# Antibody Fv substitutions at a helix-and-strand surface of phytochrome C

The binder, an antibody Fv, covers a short helix, its flanking loops and a neighbouring strand in the C-terminal region of Arabidopsis phytochrome C (UniProt P14714). This surface mixes acidic and basic side chains with exposed hydrophobic ones.

Target: YLRHEVKDPEKAISFLQDLLHSSGLSEDQKRLLRTSVLCREQLAKVISDSDIEGIEEGYVELDCSEFGLQESLEAVVKQVMELSIERKVQISCDYPQEVSSMRLYGDNLRLQQILSETLLSSIRFTPALRGLCVSFKVIARIEAIGKRMKRVELEFRIIHPAPGLPEDLVREMFQPLRKGTSREGLGLHITQKLVKLMERGTLRYLRESEMSAFVILTEFPLI

Starting Fv: VH: QVQLVQSGAEVKKPGASVKVSCKASGYTFTSYGIHWVRQAPGQGLEWMGWISPYSGNTNYAQKVQGRVTMTADTSTSTAYMDLRSLRSDDTAVYYCARSNWQRGMDVWGQGTTVTVSS VL: DIVMTQTPLSLSVTPGQPASISCKSSQSLLHSEGLTYLYWYLQKPGQPPQLLIYEVSNRFSGVPDRFSGSGSGTDFTLKISRVEAEDVGIYYCMQGTESPYTFGQGTKVEIK

In silico complex, binder last:
């Protein structure tokens, strides 16, 4: 409840804090901003801890509403922008034209959480070399159920240069949560569980010779 | 070319220790786990444990728990397996193998023969 | 620990004839994500093991298509449609679903 409501405002606050930092603040203002960032990070830990049991057991309920897909994807890219700039990793987006007009029924905040975490991980584990790119690709397949009811199968591909994530993080993402799981592993594990809560949700991590990718499948009613 | 090259054969007495090295080349060492598998003469394969060079995390088979230490040196791209308090039934060929998630142990070292005799 | 049981333990095959190796696990190898971590390795004489099949039925790069894997749950099979001289060695199944990872006893395949 409270955990869900605070988490997305937290990400928006983080982005605004980053914009303020780059705006030419005085040293006193920079100190206040750093303190604000630390408080936000502490709050995120409390929220994440309180969500873990519900998510692990699979009884967290999705909070479904109508939302615009393009707006959600734009918000996701904005949420990861600072790390992208810091690591000098470009994000290349490839959306079909239909995305701009899609309105879906589902849990927008959890979708953004899933996509942001996988993008952040992809950026974090892209080598710090000039000109490297993370590709964020969306594939949509619309199905009519013979009536006025339409559904869309969405495939999100988040592709980054090989070799990608270290193997033990991939293991932590898919194995039961245990004591000693890393912070990165915990975030990825939570993401995997959230994807499984989504309708027809699957998450795979592919490791190929030249690239690695998150592949996320989910399905939404199309409004 | 992805390759794992192990240290040479060793002869030890009961109660001693052995440290086998496994030098990796041709890939990003920290992105893949290293398994250690042994094979006693005329016997099958026995998994001993696994190490992540990224985190240093390890997981040991219960049979060797307390006697084995697996380490990785990222500066030399070399994994090590240190087996202590050797017994005659530790006589085996010891293999290191690279772990590729979902595809298993896709690259193996040549093996290191360890003989424990009085 | 998951016990892996192979049958037969030894197999003599006339060149060009099929061979079949069974591997049974003491519990299901289906992982929570819907994948089954069952592997087959071949150890040729004097060589380290080499990966043949991963995730039940996927051939590793460079493995001839005469090798095929099948099965689900606790029962798995490796088939060689036409055994050749280079296929001689000991075949191991292995589970990677649960630590400790465990191998079958091995099946020695020989040419008559």

Binder residues carry the prefix VH or VL, and unprefixed residues belong to the target. Numbering is sequential along each chain and follows no antibody scheme. All structures and binding effects here are computed predictions, not laboratory measurements.

Each trial modifies the baseline, the best design so far, and is compared with it.

## 1. VH T28M and VH N100E

VH T28 rests against P163, while VH N100 only grazes E167 and R207. The pair of substitutions is predicted to weaken binding. The complex cannot be modelled confidently, and neither change can be singled out.

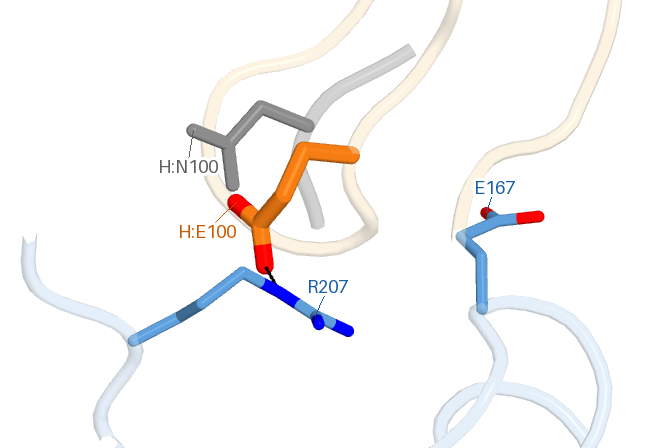
VH N100E near target E167 and R207, with the old side chain gray, the new one orange and target residues blue. Here and below, any dashes link polar atoms that lie close in one sampled model; the discussion ignores those that don't recur across predictions.

## 2. VH S31N and VL L35Y

VH S31 touches P163 and hydrogen-bonds through its backbone to E167 and R207; VL L35 just reaches R204. Predicted binding weakens. The larger side chains may crowd the interface, but no reliable pose confirms this.

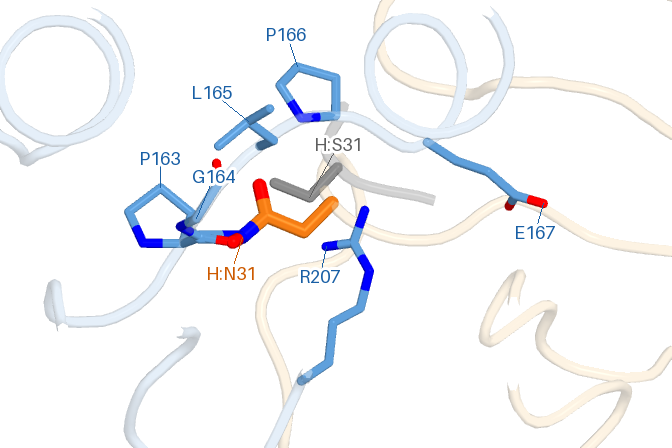
VH S31N beside target residues P163 to E167 and R207.

## 3. VH N100D and VL L35N

VH N100 lies at the fringe of E167 and R207, and VL L35 at the fringe of R204. Together the substitutions are predicted to strengthen binding, and both enter the baseline. The new residues still make only marginal contact, and VH S99 loses a hydrogen bond to R171, so the contacts do not explain the gain. An acid and a polar amide may simply suit the nearby arginines.

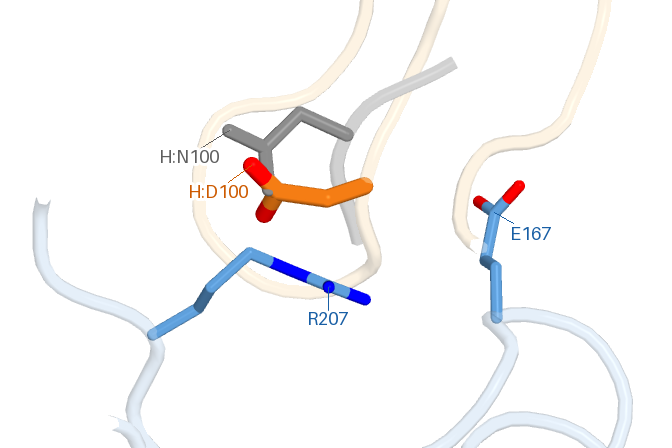
VH N100D near target E167 and R207.

## 4. VL E33V

VL E33, in CDR-L1, lies against F174. Valine is predicted to weaken binding greatly, leaving the pose uncertain. Although hydrophobic, its short, branched side chain may lack the reach to cover the ring.

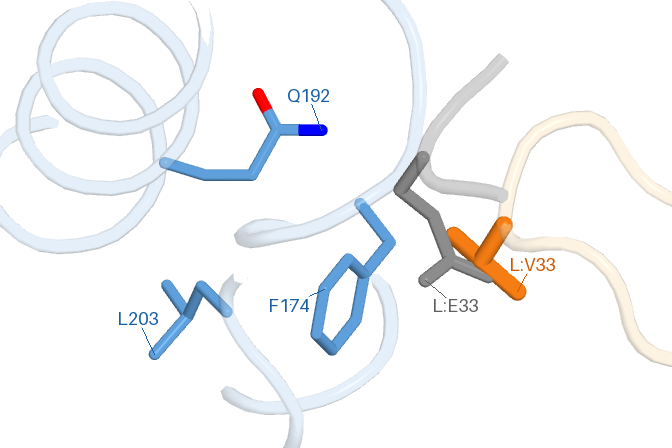
VL E33V with target F174, Q192 and L203.

## 5. VL H31T

VL H31 also rests on F174. A large loss of binding is predicted with threonine. No dependable pose emerges, but a flat imidazole plausibly fits this aromatic patch better than a small, branched side chain.

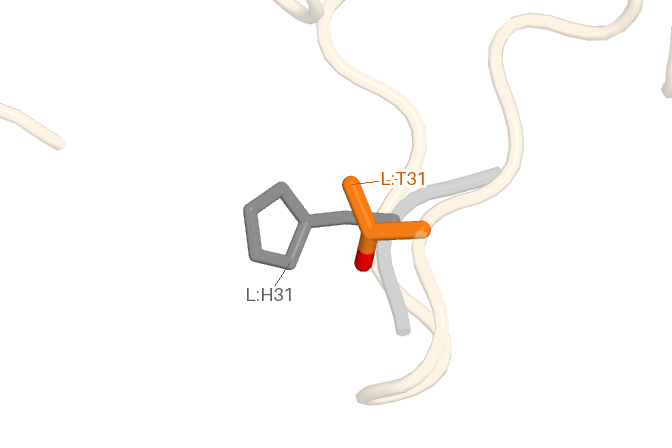
VL H31T, with the old binder overlaid on the new pose and no target residue close enough to draw.

## 6. VH N57F

VH N57, in CDR-H2, skirts D168 and E172. Phenylalanine is predicted to weaken binding sharply, and the Fv cannot be placed with confidence. A bulky nonpolar ring is probably a poor neighbour for two carboxylates.

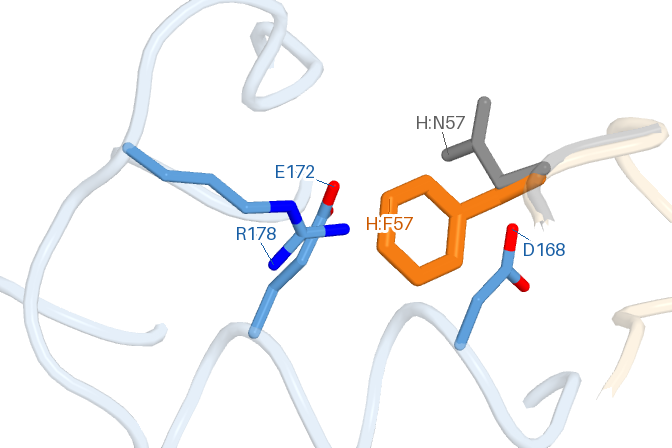
VH N57F with target D168, E172 and R178.

## 7. VL S99F

VL S99, in CDR-L3, has no consistent contact with the target. Phenylalanine is predicted to strengthen binding greatly and joins the baseline. Its ring settles against R171, and VH N57 gains a hydrogen bond to D168. The ring probably fills unused space, perhaps adding a cation–π interaction with the arginine.

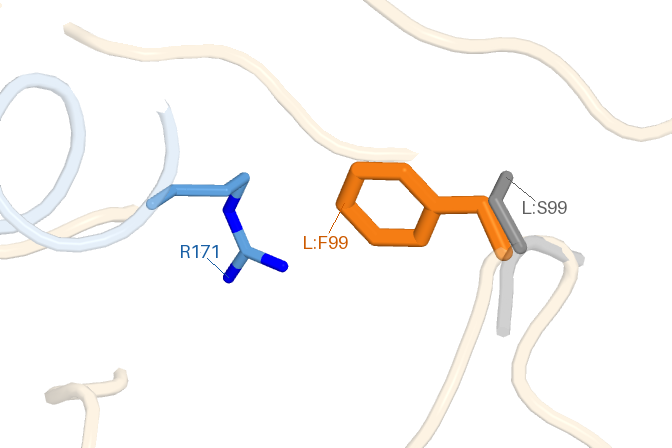
VL S99F beside target R171.

## 8. VH G33N and VL F99Q

The VH G33 backbone hydrogen-bonds to E167, and VL F99 covers R171. Replacing both is predicted to weaken binding severely, and the pose is unresolved. Crowding at the glycine site, loss of the ring, or both could be responsible.

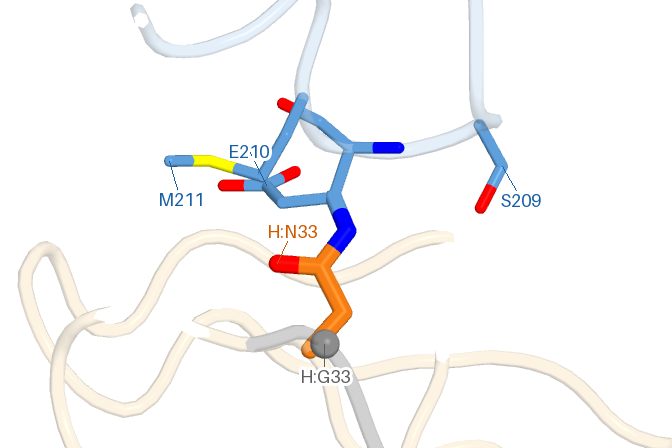
VH G33N with target S209, E210 and M211, the old binder overlaid on the new pose.

## 9. VH T28W and VL Y101I

VH T28 contacts P163, and VL Y101 hydrogen-bonds to R171. Modelled binding is far weaker. VH W28 stays on P163, but VL I101 makes no stable contact. VH W101 shifts from R171 and F174 to Y205 and L206, while VH S99 regains its bond to R171. Disturbed packing around R171 is a likely cause, though the two substitutions are not tested apart.

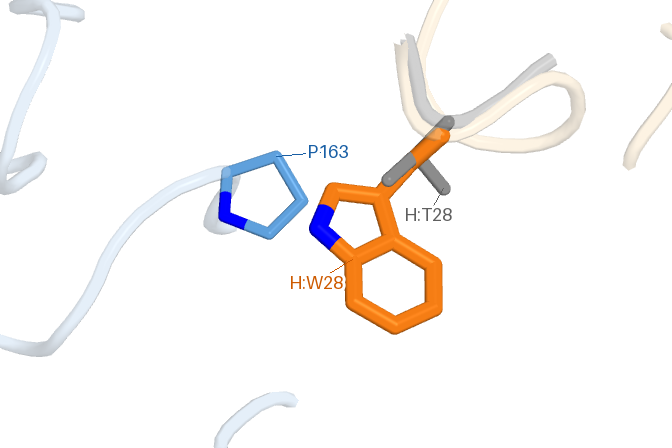
VH T28W beside target P163.

## 10. VH S31F and VH W101E

VH S31 contacts P163, E167 and R207, while VH W101 spans V170, R171 and F174. Predicted binding is essentially unchanged, so the baseline stands. VH F31 spreads over F125 and P163 to P166, keeping the backbone bond to E167 but not the one to R207. VH E101 retains V170, gives up R171 and F174, and forms a salt bridge with R207. These gains and losses may cancel.

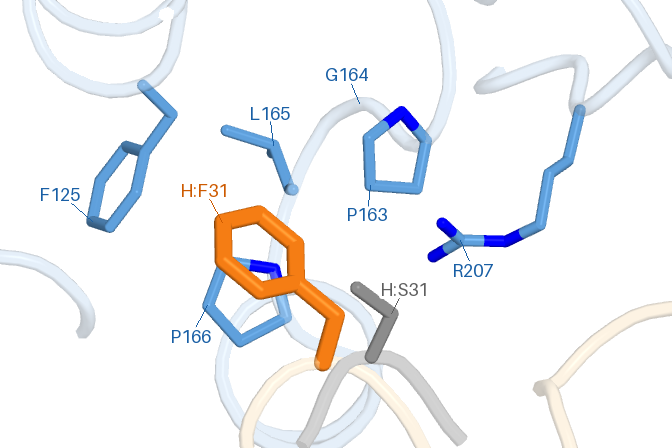
VH S31F with target F125, P163 to P166 and R207.

## 11. VH W101Y and VH Q102Y

In CDR-H3, VH W101 covers V170, R171 and F174, while VH Q102 touches L206 and hydrogen-bonds to the R207 backbone. The two tyrosines are predicted to strengthen binding and are carried forward. VH Y101 preserves the tryptophan's packing and adds a hydrogen bond to Q175. VH Y102 lies along R204 and Y205, bonding to the Y205 backbone. Combining rings with hydroxyls seems to outweigh two lost contacts, VH G33 with E167 and VL H31 with F174.

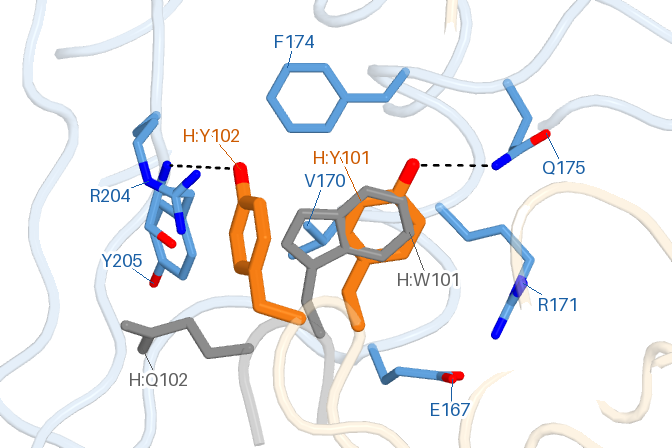
VH W101Y and VH Q102Y with target V170, R171, F174, Q175, R204 and Y205.

## 12. VL E33N and VL T97S

VL E33 leans on F174, and VL T97 brushes Q175. The pair is predicted to weaken binding. Both contacts persist and others form at F174 and Q175, but VH W50 leaves R171, and VH Y102 loses its R204 packing and Y205 hydrogen bond. These indirect losses may account for the decline.

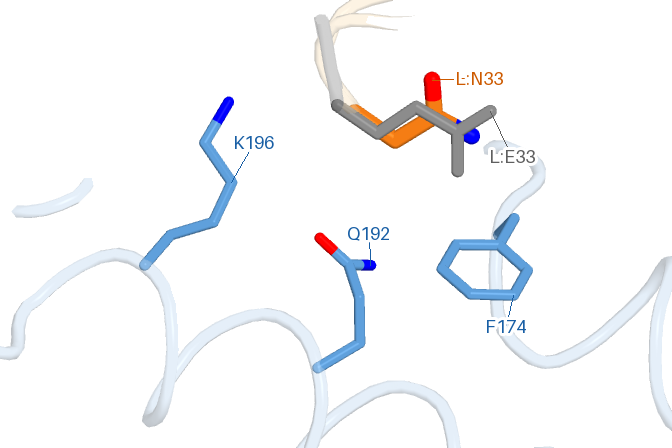
VL E33N with target F174, Q192 and K196.

## 13. VH N57E

VH N57 hydrogen-bonds to D168 in the baseline. With glutamate, binding is predicted to weaken. The new carboxylate forms a salt bridge with R178 but sits close to D168 and E172, where repulsion probably outweighs that gain. The salt bridge from VH R103 to E208 also disappears. Together with trial 6, this suggests a preference for a small, neutral, polar side chain.

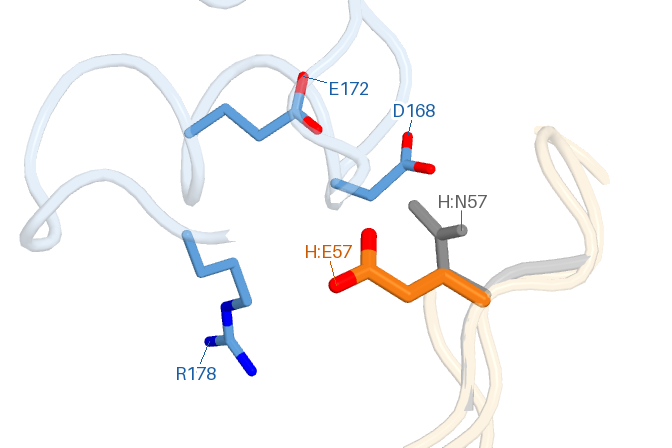
VH N57E with target D168, E172 and R178.

## 14. VH S55N and VH R103K

VH S55 hydrogen-bonds to D168, while VH R103 bonds to the R207 backbone and pairs with E208. A slight weakening of binding is predicted. VH N55 keeps its bond, whereas VH K103 scarcely reaches either partner. Loss of the guanidinium group, which can engage both at once, is a plausible but unisolated cause.

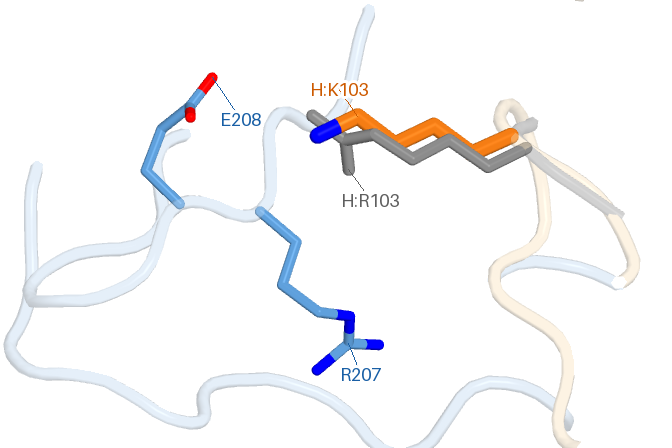
VH R103K near target R207 and E208.

## The highest-ranked design

The baseline from trial 11 ranks highest and is predicted to bind far more strongly than the starting Fv. It carries VH N100D, VH W101Y, VH Q102Y, VL L35N and VL S99F.

Final Fv: VH: QVQLVQSGAEVKKPGASVKVSCKASGYTFTSYGIHWVRQAPGQGLEWMGWISPYSGNTNYAQKVQGRVTMTADTSTSTAYMDLRSLRSDDTAVYYCARSDYYRGMDVWGQGTTVTVSS VL: DIVMTQTPLSLSVTPGQPASISCKSSQSLLHSEGNTYLYWYLQKPGQPPQLLIYEVSNRFSGVPDRFSGSGSGTDFTLKISRVEAEDVGIYYCMQGTEFPYTFGQGTKVEIK

Its interface is modelled with confidence. In this complex, VH D100 forms a salt bridge with R207 and VL N35 hydrogen-bonds to R204, contacts that are only marginal in trial 3.

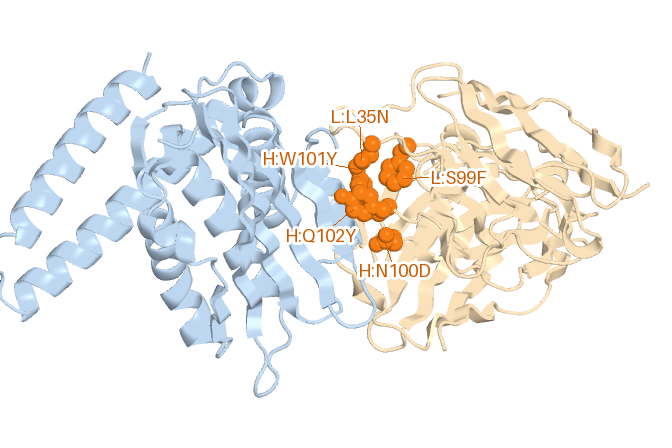
The whole final complex, with the target pale blue, the binder pale orange and side chains that differ from the start as orange spheres.

## What the target wants from a binder

The predictions favor aromatic side chains around the helix, with VH W50, VH Y101 and VL F99 against R171, and VL Y101 hydrogen-bonding to it. VH Y54 covers the adjacent hydrophobic patch of F125, P166 and L169. The acidic pair E167 and D168 is met by small polar residues, including VH S55, VH N57 and VH S99, and by the VH S31 backbone.

Along the strand, the favored design matches charge and polarity: VH D100 faces R207, VL N35 and VL E55 face R204, and VH R103 reaches E208 just beyond. VH Y102 adds both packing and a bond to the target backbone.

The predictions disfavor a bulky ring or an acid at VH 57, and short, branched replacements for VL H31 and VL E33 near F174. They also favor keeping VH G33 and VL Y101, although that evidence comes only from paired substitutions.